Designing a minibinder against ribonuclease P protein component 1

How does a helical protein grip a patch of beta strands where greasy side chains lie among charged ones? Valine and isoleucine favor being covered, but the neighboring glutamates, lysines and arginines, along with any exposed backbone, need polar partners to replace the water they lose. This is the problem posed by our site on ribonuclease P protein component 1 from Thermoprotei. All structures and effects on binding described here are computed predictions, not measurements.

Target sequence: MRHTRRNIFYHELIGLRIKIIEYPDKSLVGLTGLVIDETQKTLLIETNSGRRVRVLKANGVFQFMLPNKEKVIIRGVQILGRPEDRLKNIVR

Starting binder, 86 residues: QSAPERQIDALFKVMEELKEEAGGLFEDDFRELGSMLKSVQAEVKRMLKENGLDKSLERYADREFDKIVALINKIMEKIEEAKRNQ

Predicted structure:
């Protein structure tokens, strides 16, 4: 199943391009990169320069670029947990 | 500045960027989005003044930001569709 704006909550985020729209550490706002790892509570972002930054999902607002070049804005609280766990929460 | 205030300021900036990208299209959608942002900003400011950053404010912000983000994503989809049809 391909990534869409509707179902991004159920899919692995690894491999998507991401932009930090808002985050408590203002030096990270505007940062772009590739999601290279995802845990229940965090995302690891690798920038074009090779810098690796780990952020807490719950504390931020993020923009993801889907493979079809469409963009989606997600509040980090909406993507807490692993993809399979998010599917369980959404069924409710 | 509180986290809800920073997030709504960031969402205002997203709206302005989208308006520029849309080139005058979708005025009714942007009017709706702007109205929601202004209303939520005013209520967050009022709630902060009255009780500070409490759970009631957090729940309110969570609900309203979800609606705002949903509308933003709808507008982004319309802009992308318009670009494909140029």
């Amino acid at each position: 199943m391909r990534h869409t704006r509707r179902n991004i909550f159920y899919h692995e985020l690894i491999g998507l391009r991401i932009k930090i729209i808002e985050y408590p550490d203002k030096s990270l706002v505007g940062l772009t990169g590739l999601v290279i790892d995802e845990t229940q509570k965090t995302l690891l972002i690798e920038t074009n320069s090779g810098r690796r930054v780990r952020v807490l999902k719950a504390n931020g607002v993020f923009q993801f670029m889907l493979p079809n070049k469409e963009k989606v804005i997600i509040r980090g609280v909406q993507i807490l947990g692993r993809p399979e766990d998010r599917l369980k929460n959404i069924v409710r | 500045q509180s986290a809800p205030e920073r997030q709504i300021d960031a969402l205002f900036k997203v709206m302005e960027e989208l308006k520029e990208e849309a080139g005058g299209l979708f005025e009714d959608d942007f009017r709706e989005l702007g109205s929601m942002l202004k209303s939520v900003q005013a209520e967050v400011k009022r709630m902060l003044k009255e009780n500070g950053l409490d759970k009631s404010l957090e729940r309110y912000a969570d609900r309203e930001f979800d609606k705002i983000v949903a509308l933003i994503n709808k507008i982004m989809e319309k802009i992308e569709e318009a670009k494909r049809n140029q």

The binder meets the target with two helices. On helix 1, R6 forms a salt bridge with target E22, while Q7, A10 and V14 rest against target V61, E22 and I73, respectively. On helix 3, D62 and D66 form salt bridges with target R75, F65 lies against that arginine, and V69 touches both it and target I73. Binder N73 contacts target V72 and I73 and hydrogen bonds to the latter's backbone. Binder M76 covers target K71 and I73, and binder R84 pairs with target E70. This design is the current lead as we begin.

Trial 1 is R6Y, and the predicted result is a looser binder than the current lead. The arginine on helix 1 pairs with target E22, whereas the tyrosine leans against target K26. That neutral contact probably does not repay the loss of a salt bridge, and R6 stays.

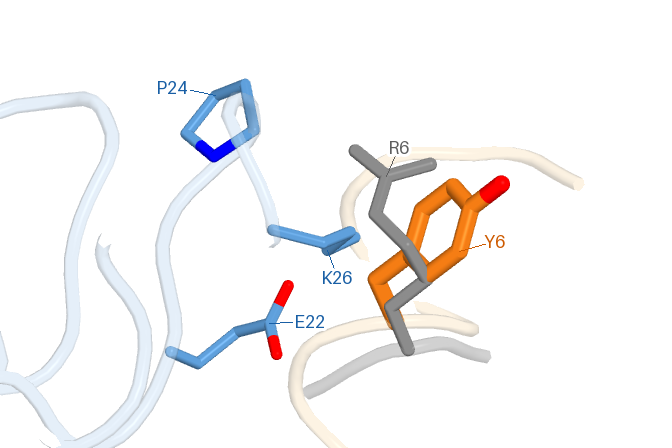
R6Y beside target E22, P24 and K26, with the old side chain in gray, the new one in orange and target residues in blue. Only one of the repeated predictions is pictured each time, with dashes for its possible hydrogen bonds; the discussion ignores those that don't recur across predictions.

As for trial 2, V14P+V69K+N73I, the variant is predicted to bind far more loosely, and it has no reliable placement on the target. All three original residues touch target I73. Proline can disrupt helix 1, lysine brings positive charge near target R75, and an isoleucine side chain cannot hydrogen bond. Any of these could be responsible.

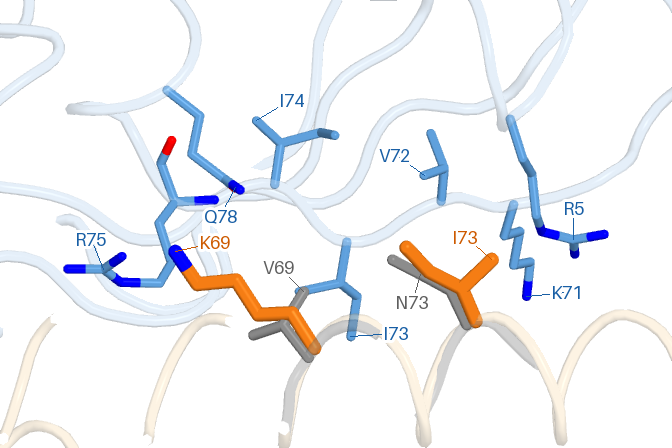
V69K and N73I laid onto the earlier design's pose, near target V72, I73 and R75.

If you make D62N, as in trial 3, predicted binding stays put. The salt bridge from helix 3 to target R75 becomes a hydrogen bond. Asparagine has nearly the shape of aspartate, so a well placed polar contact appears sufficient here, at least while binder D66 supplies a negative charge. The current lead keeps D62.

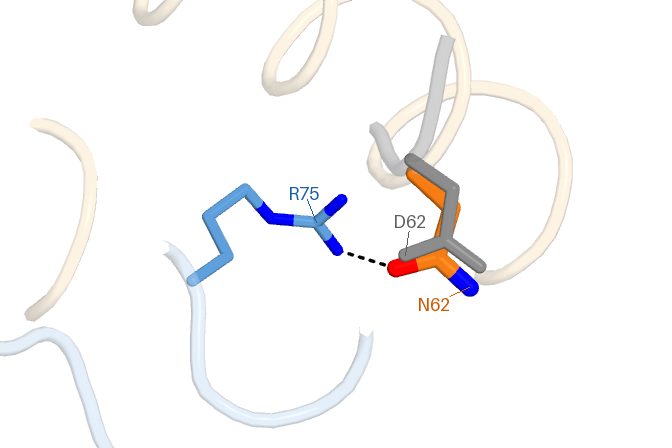
D62N beside target R75.

Trial 4, E77R, gives a binder expected to be on par with the current lead. The glutamate on helix 3 only grazes target R5, and the arginine only grazes target E70. Meanwhile, binder R84 loses its salt bridge to that glutamate, which suggests the bridge is dispensable or its loss is offset. The substitution is not kept.

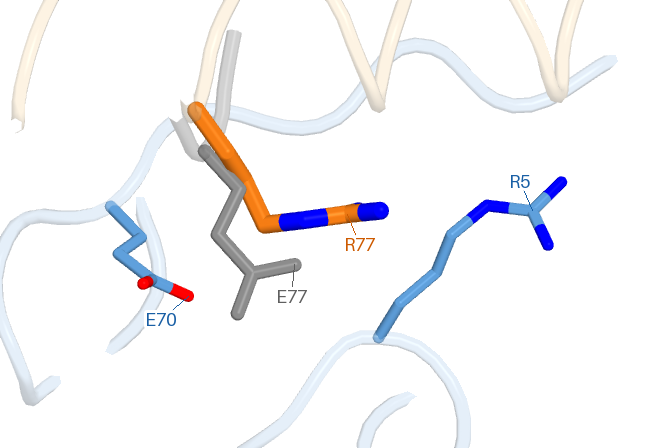
E77R with target R5 and E70.

With D62L in trial 5, the binder is predicted to hold the target far more loosely. Aspartate pairs with target R75, but the leucine variant finds no dependable pose. Leucine branches at the same carbon as aspartate and asparagine, so the likely problem is its lack of a polar group to offer the arginine.

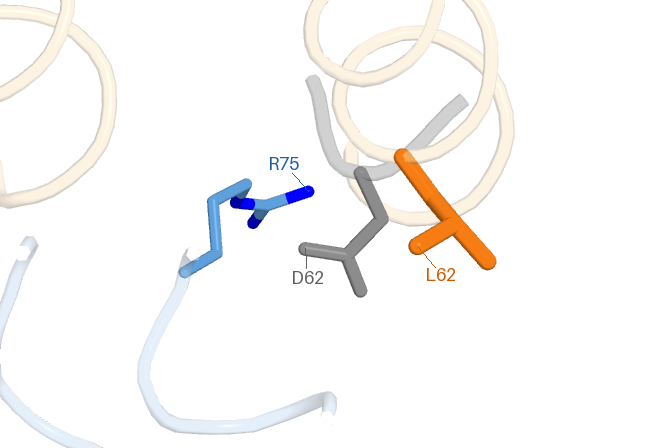
D62L beside target R75.

Make N73E, in trial 6, and computed binding drops sharply, leaving the binder's position uncertain. The asparagine on helix 3 fits against target V72 and I73 and bonds to the strand's backbone. Glutamate is longer, is charged and cannot donate a side-chain hydrogen bond, so it plausibly suits this close approach poorly.

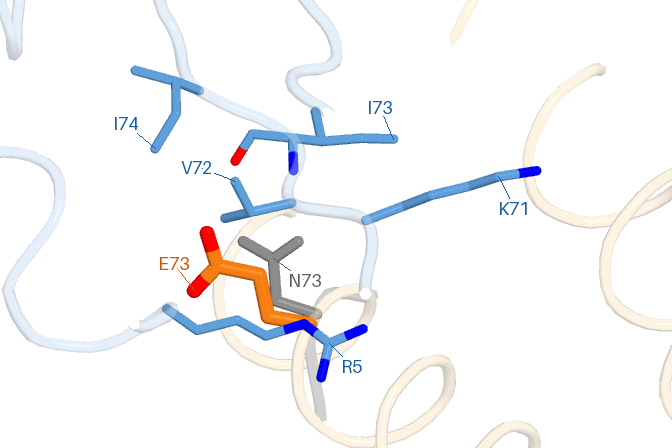
N73E laid onto the earlier design's pose, near target K71, V72 and I73.

Trial 7 is D66E, with predicted binding about level with the current lead. The salt bridge to target R75 dwindles to a glancing contact, while on helix 1, binder R6 gains packing against target E22. Either the changes balance or this bridge contributes little. The glutamate is not carried forward.

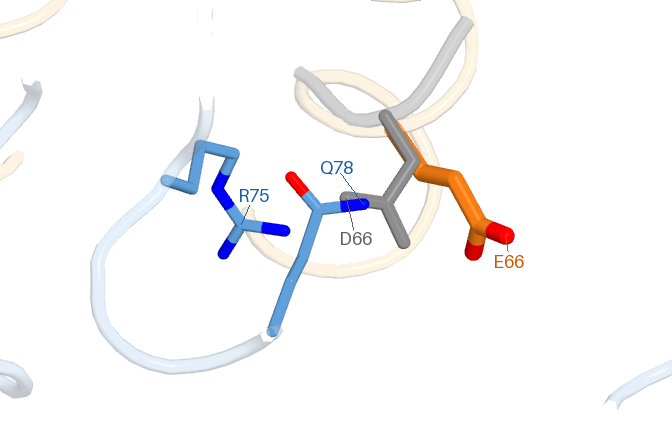
D66E with target R75 and Q78.

Turning to trial 8, V69S is predicted to bind much more loosely, and no convincing complex emerges. The valine on helix 3 nestles against target I73 and R75. Serine is smaller and polar, so it probably leaves the isoleucine and the arginine's hydrocarbon stem poorly covered.

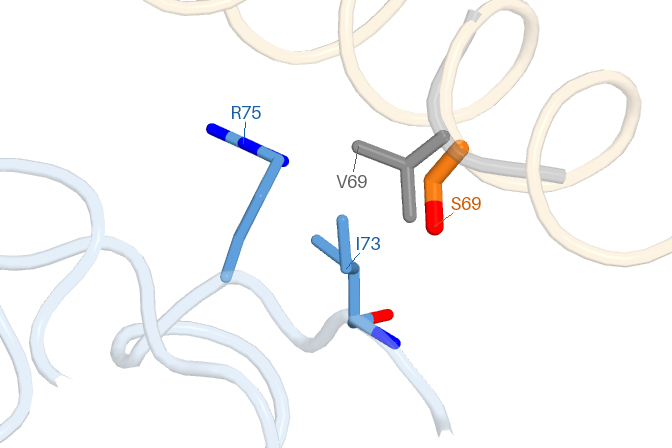
V69S laid onto the earlier design's pose, with target I73 and R75.

If you make A10K+E80M+R84A, as in trial 9, expected binding falls steeply. Originally, binder A10 sits against target E22, E80 brushes target R5, and R84 pairs with target E70. The variant cannot be placed with confidence. Lysine may be too large for the alanine's space despite its complementary charge, but that effect cannot be separated from the two changes on helix 3.

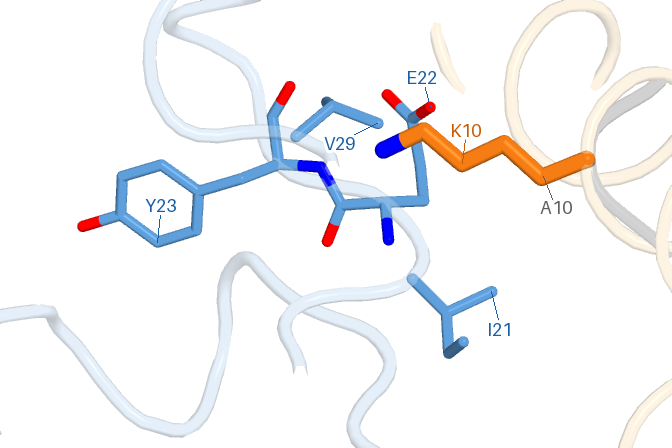
A10K laid onto the earlier design's pose, near target I21, E22, Y23 and V29.

Trial 10, D66N, yields a binder predicted to be tighter than the current lead. A hydrogen bond to target R75 replaces the salt bridge. Binder D62 already pairs with that arginine, so a neutral amide may preserve a useful contact while costing less to remove from water and easing repulsion between neighboring carboxylates. This variant becomes the current lead.

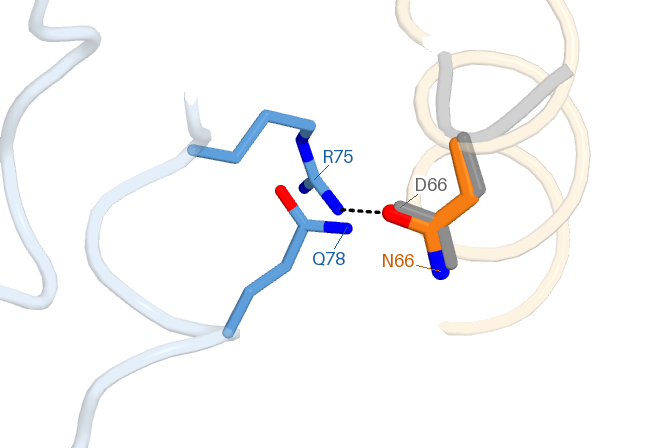
D66N with target R75 and Q78.

As for Q7L+N73D+R84K in trial 11, modelled binding is far looser, with no trustworthy pose. The replaced residues contact target V61, the strand at target V72 and I73, and target E70, respectively. Aspartate keeps asparagine's shape but lacks its hydrogen bond donor, making N73D a reasonable suspect, although it is not tested alone.

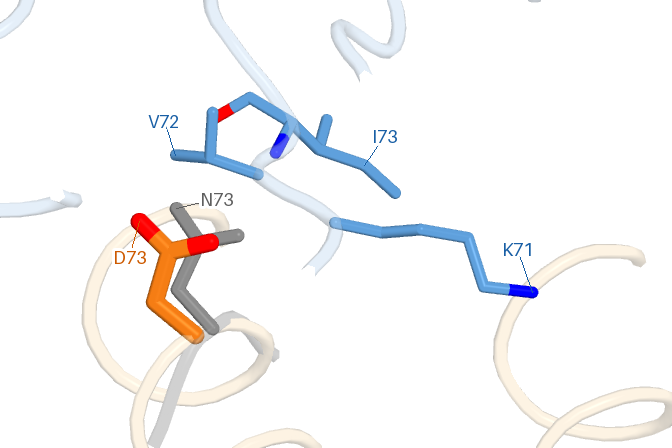
N73D laid onto the earlier design's pose, with target K71, V72 and I73.

Make N73Q, in trial 12, and predicted binding goes far down, with the complex again poorly defined. Glutamine retains the amide and adds just one methylene group. The likely lesson concerns reach: the backbone of target I73 has little freedom to move, so an amide on a longer arm may miss the bond or crowd the strand.

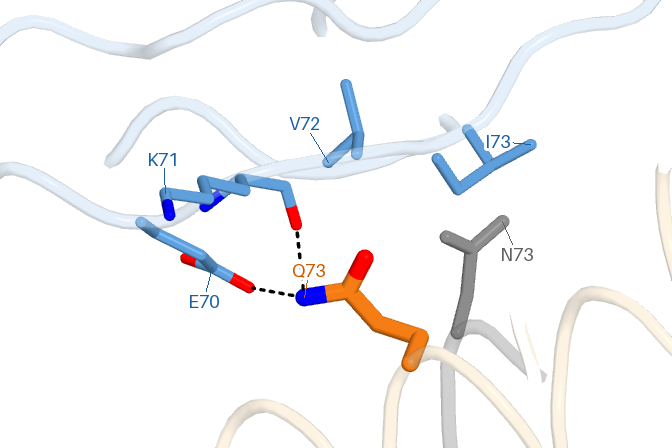
N73Q with target E70, K71, V72 and I73.

Trial 13 is A10L+V14I+N73I, and the binder is expected to be far looser than the current lead. Beforehand, binder A10 lies against target E22, V14 skims target I21, and N73 bonds to the target backbone. Afterward, no arrangement is credible enough to show contacts. Extra bulk on helix 1 and loss of the amide on helix 3 could both contribute.

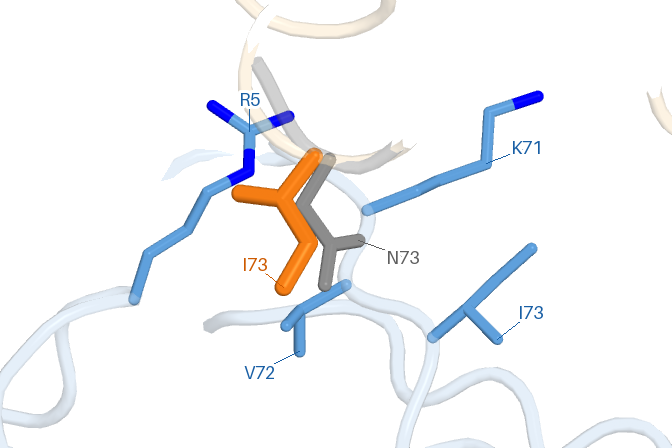
Binder substitution N73I laid onto the earlier design's pose, near target R5, K71, V72 and I73.

With A61N+F65A+N66V in trial 14, the binder is predicted to attach far more loosely, and it adopts a different pose. Binder F65 and N66 both engage target R75, whereas their replacements merely brush target L56. Binder position 61 makes no consistent contact in either design. Removing two of the arginine's partners together may unseat helix 3, though no single substitution can be blamed.

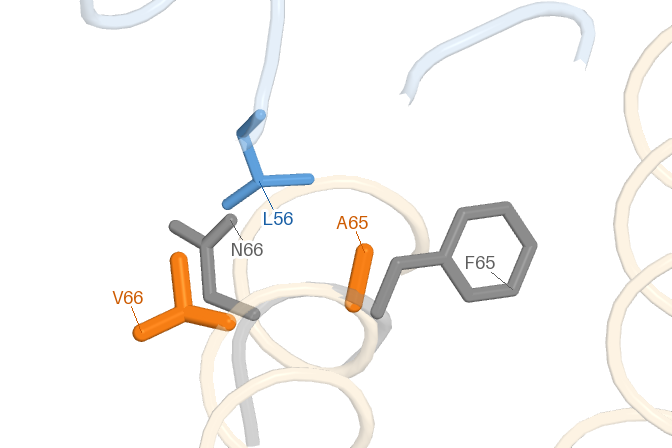
N66V and F65A near target L56, with the old binder laid onto the new pose.

If you make L11F, as in trial 15, predicted binding goes up. The leucine on helix 1 has no lasting contact with the target, but phenylalanine reaches target V61. Its larger ring probably covers nonpolar surface that leucine leaves open. F11 joins N66 in the current lead.

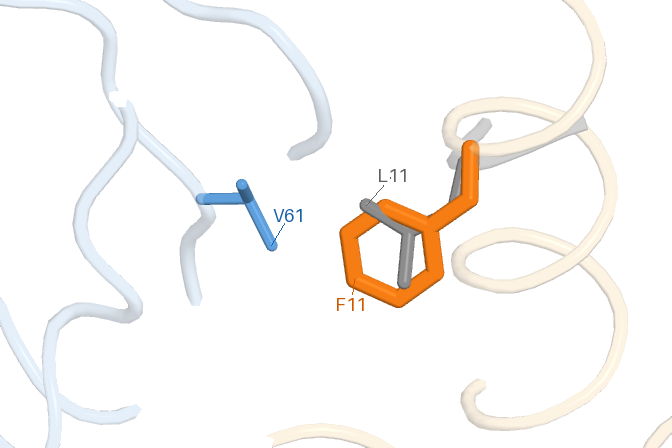
L11F beside target V61.

Trial 16, D62S, gives a binder computed to be much looser than the current lead. The aspartate forms a salt bridge with target R75, which serine scarcely reaches. Serine is polar but apparently too short, and with binder position 66 now neutral, losing this charge may also cost more than it does in trial 3.

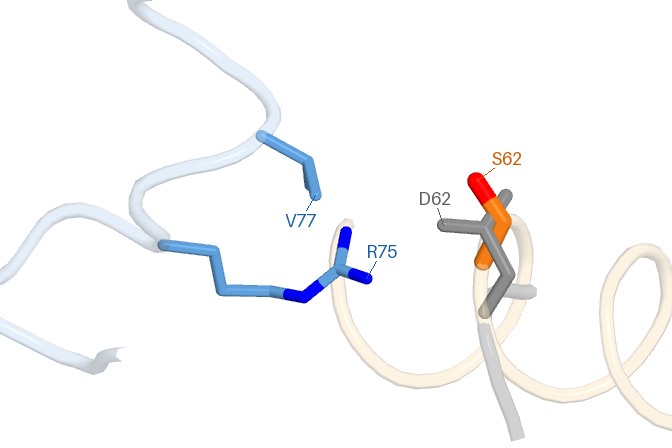
D62S with target R75 and V77.

Turning to trial 17, Q7T+E77W+K83E is predicted to bind more tightly. Binder E77 rests against target R5 by this stage. Tryptophan keeps that contact, adds packing against target V72 and hydrogen bonds to the backbone of target K71, while binder M76 also gains contact with target V72. On helix 1, Q7 lies against target V61, whereas T7 only grazes target E22 and V61. Binder position 83 has no stable contact before or after. The indole, a broad ring carrying a hydrogen bond donor, offers a plausible explanation, but no variant isolates it. All three substitutions enter the current lead.

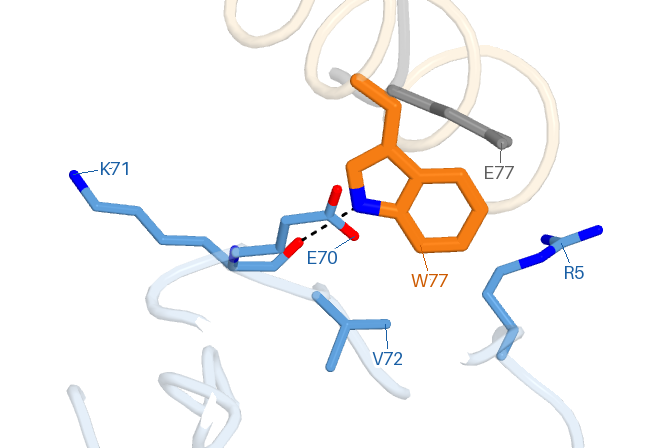
E77W with target R5, E70, K71 and V72.

Make D62Q, in trial 18, and modelled binding goes down steeply. In the current lead, D62 holds target R75 through both a salt bridge and a backbone hydrogen bond, while glutamine offers only a hydrogen bond. Since asparagine is tolerated in trial 3, the cause may be glutamine's extra length, the absence of a charge at binder position 66, or both. D62 stays.

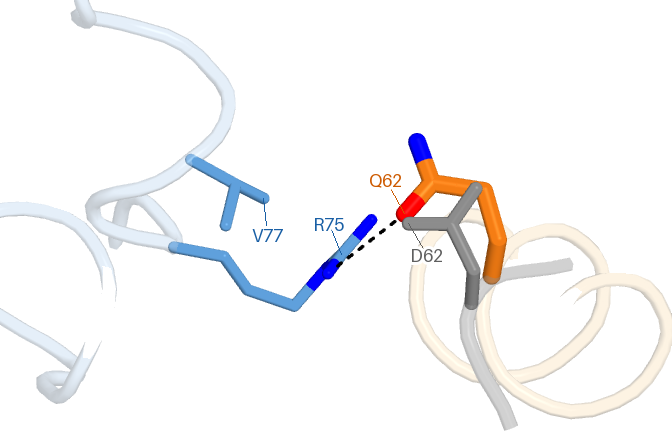
D62Q with target R75 and V77.

The best design overall is the one from trial 17. It carries Q7T+L11F+D66N+E77W+K83E, has a confidently modelled interface, and is predicted to bind far better than the starting binder.

Final sequence: QSAPERTIDAFFKVMEELKEEAGGLFEDDFRELGSMLKSVQAEVKRMLKENGLDKSLERYADREFNKIVALINKIMWKIEEAERNQ

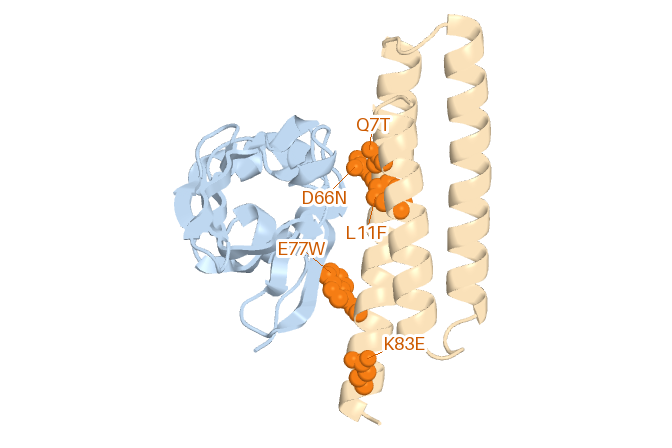
The whole final complex, with the target in pale blue, the binder in pale orange and the side chains that differ from the start as orange spheres.

What does this target want from a binder? The predictions favor a helix fitted closely along the target strand from E70 to R75. Binder position 73 calls for asparagine, whose short amide meets the strand's backbone, and position 69 for a compact nonpolar residue such as valine. Beside them, binder M76 and W77 cover the strand around target V72, although tryptophan's benefit is seen only alongside other substitutions. Around target R75, the favored binder residues are aspartate at 62 and neutral asparagine at 66, with the ring of F65 lying against the arginine.

On binder helix 1, the predictions favor arginine at 6 opposite target E22 and phenylalanine at 11, though the ring's contact with target V61 is not among the main contacts of the final model. Keeping binder A10, V14 and F65 is prudent, but they are changed only in combinations. The changes to avoid are lengthening or charging the side chain at binder position 73, putting a small polar residue at 69, giving up the salt bridge at 6, and making 62 nonpolar, shorter or longer. At this site, predicted binding appears to depend on a side chain's reach as well as its charge.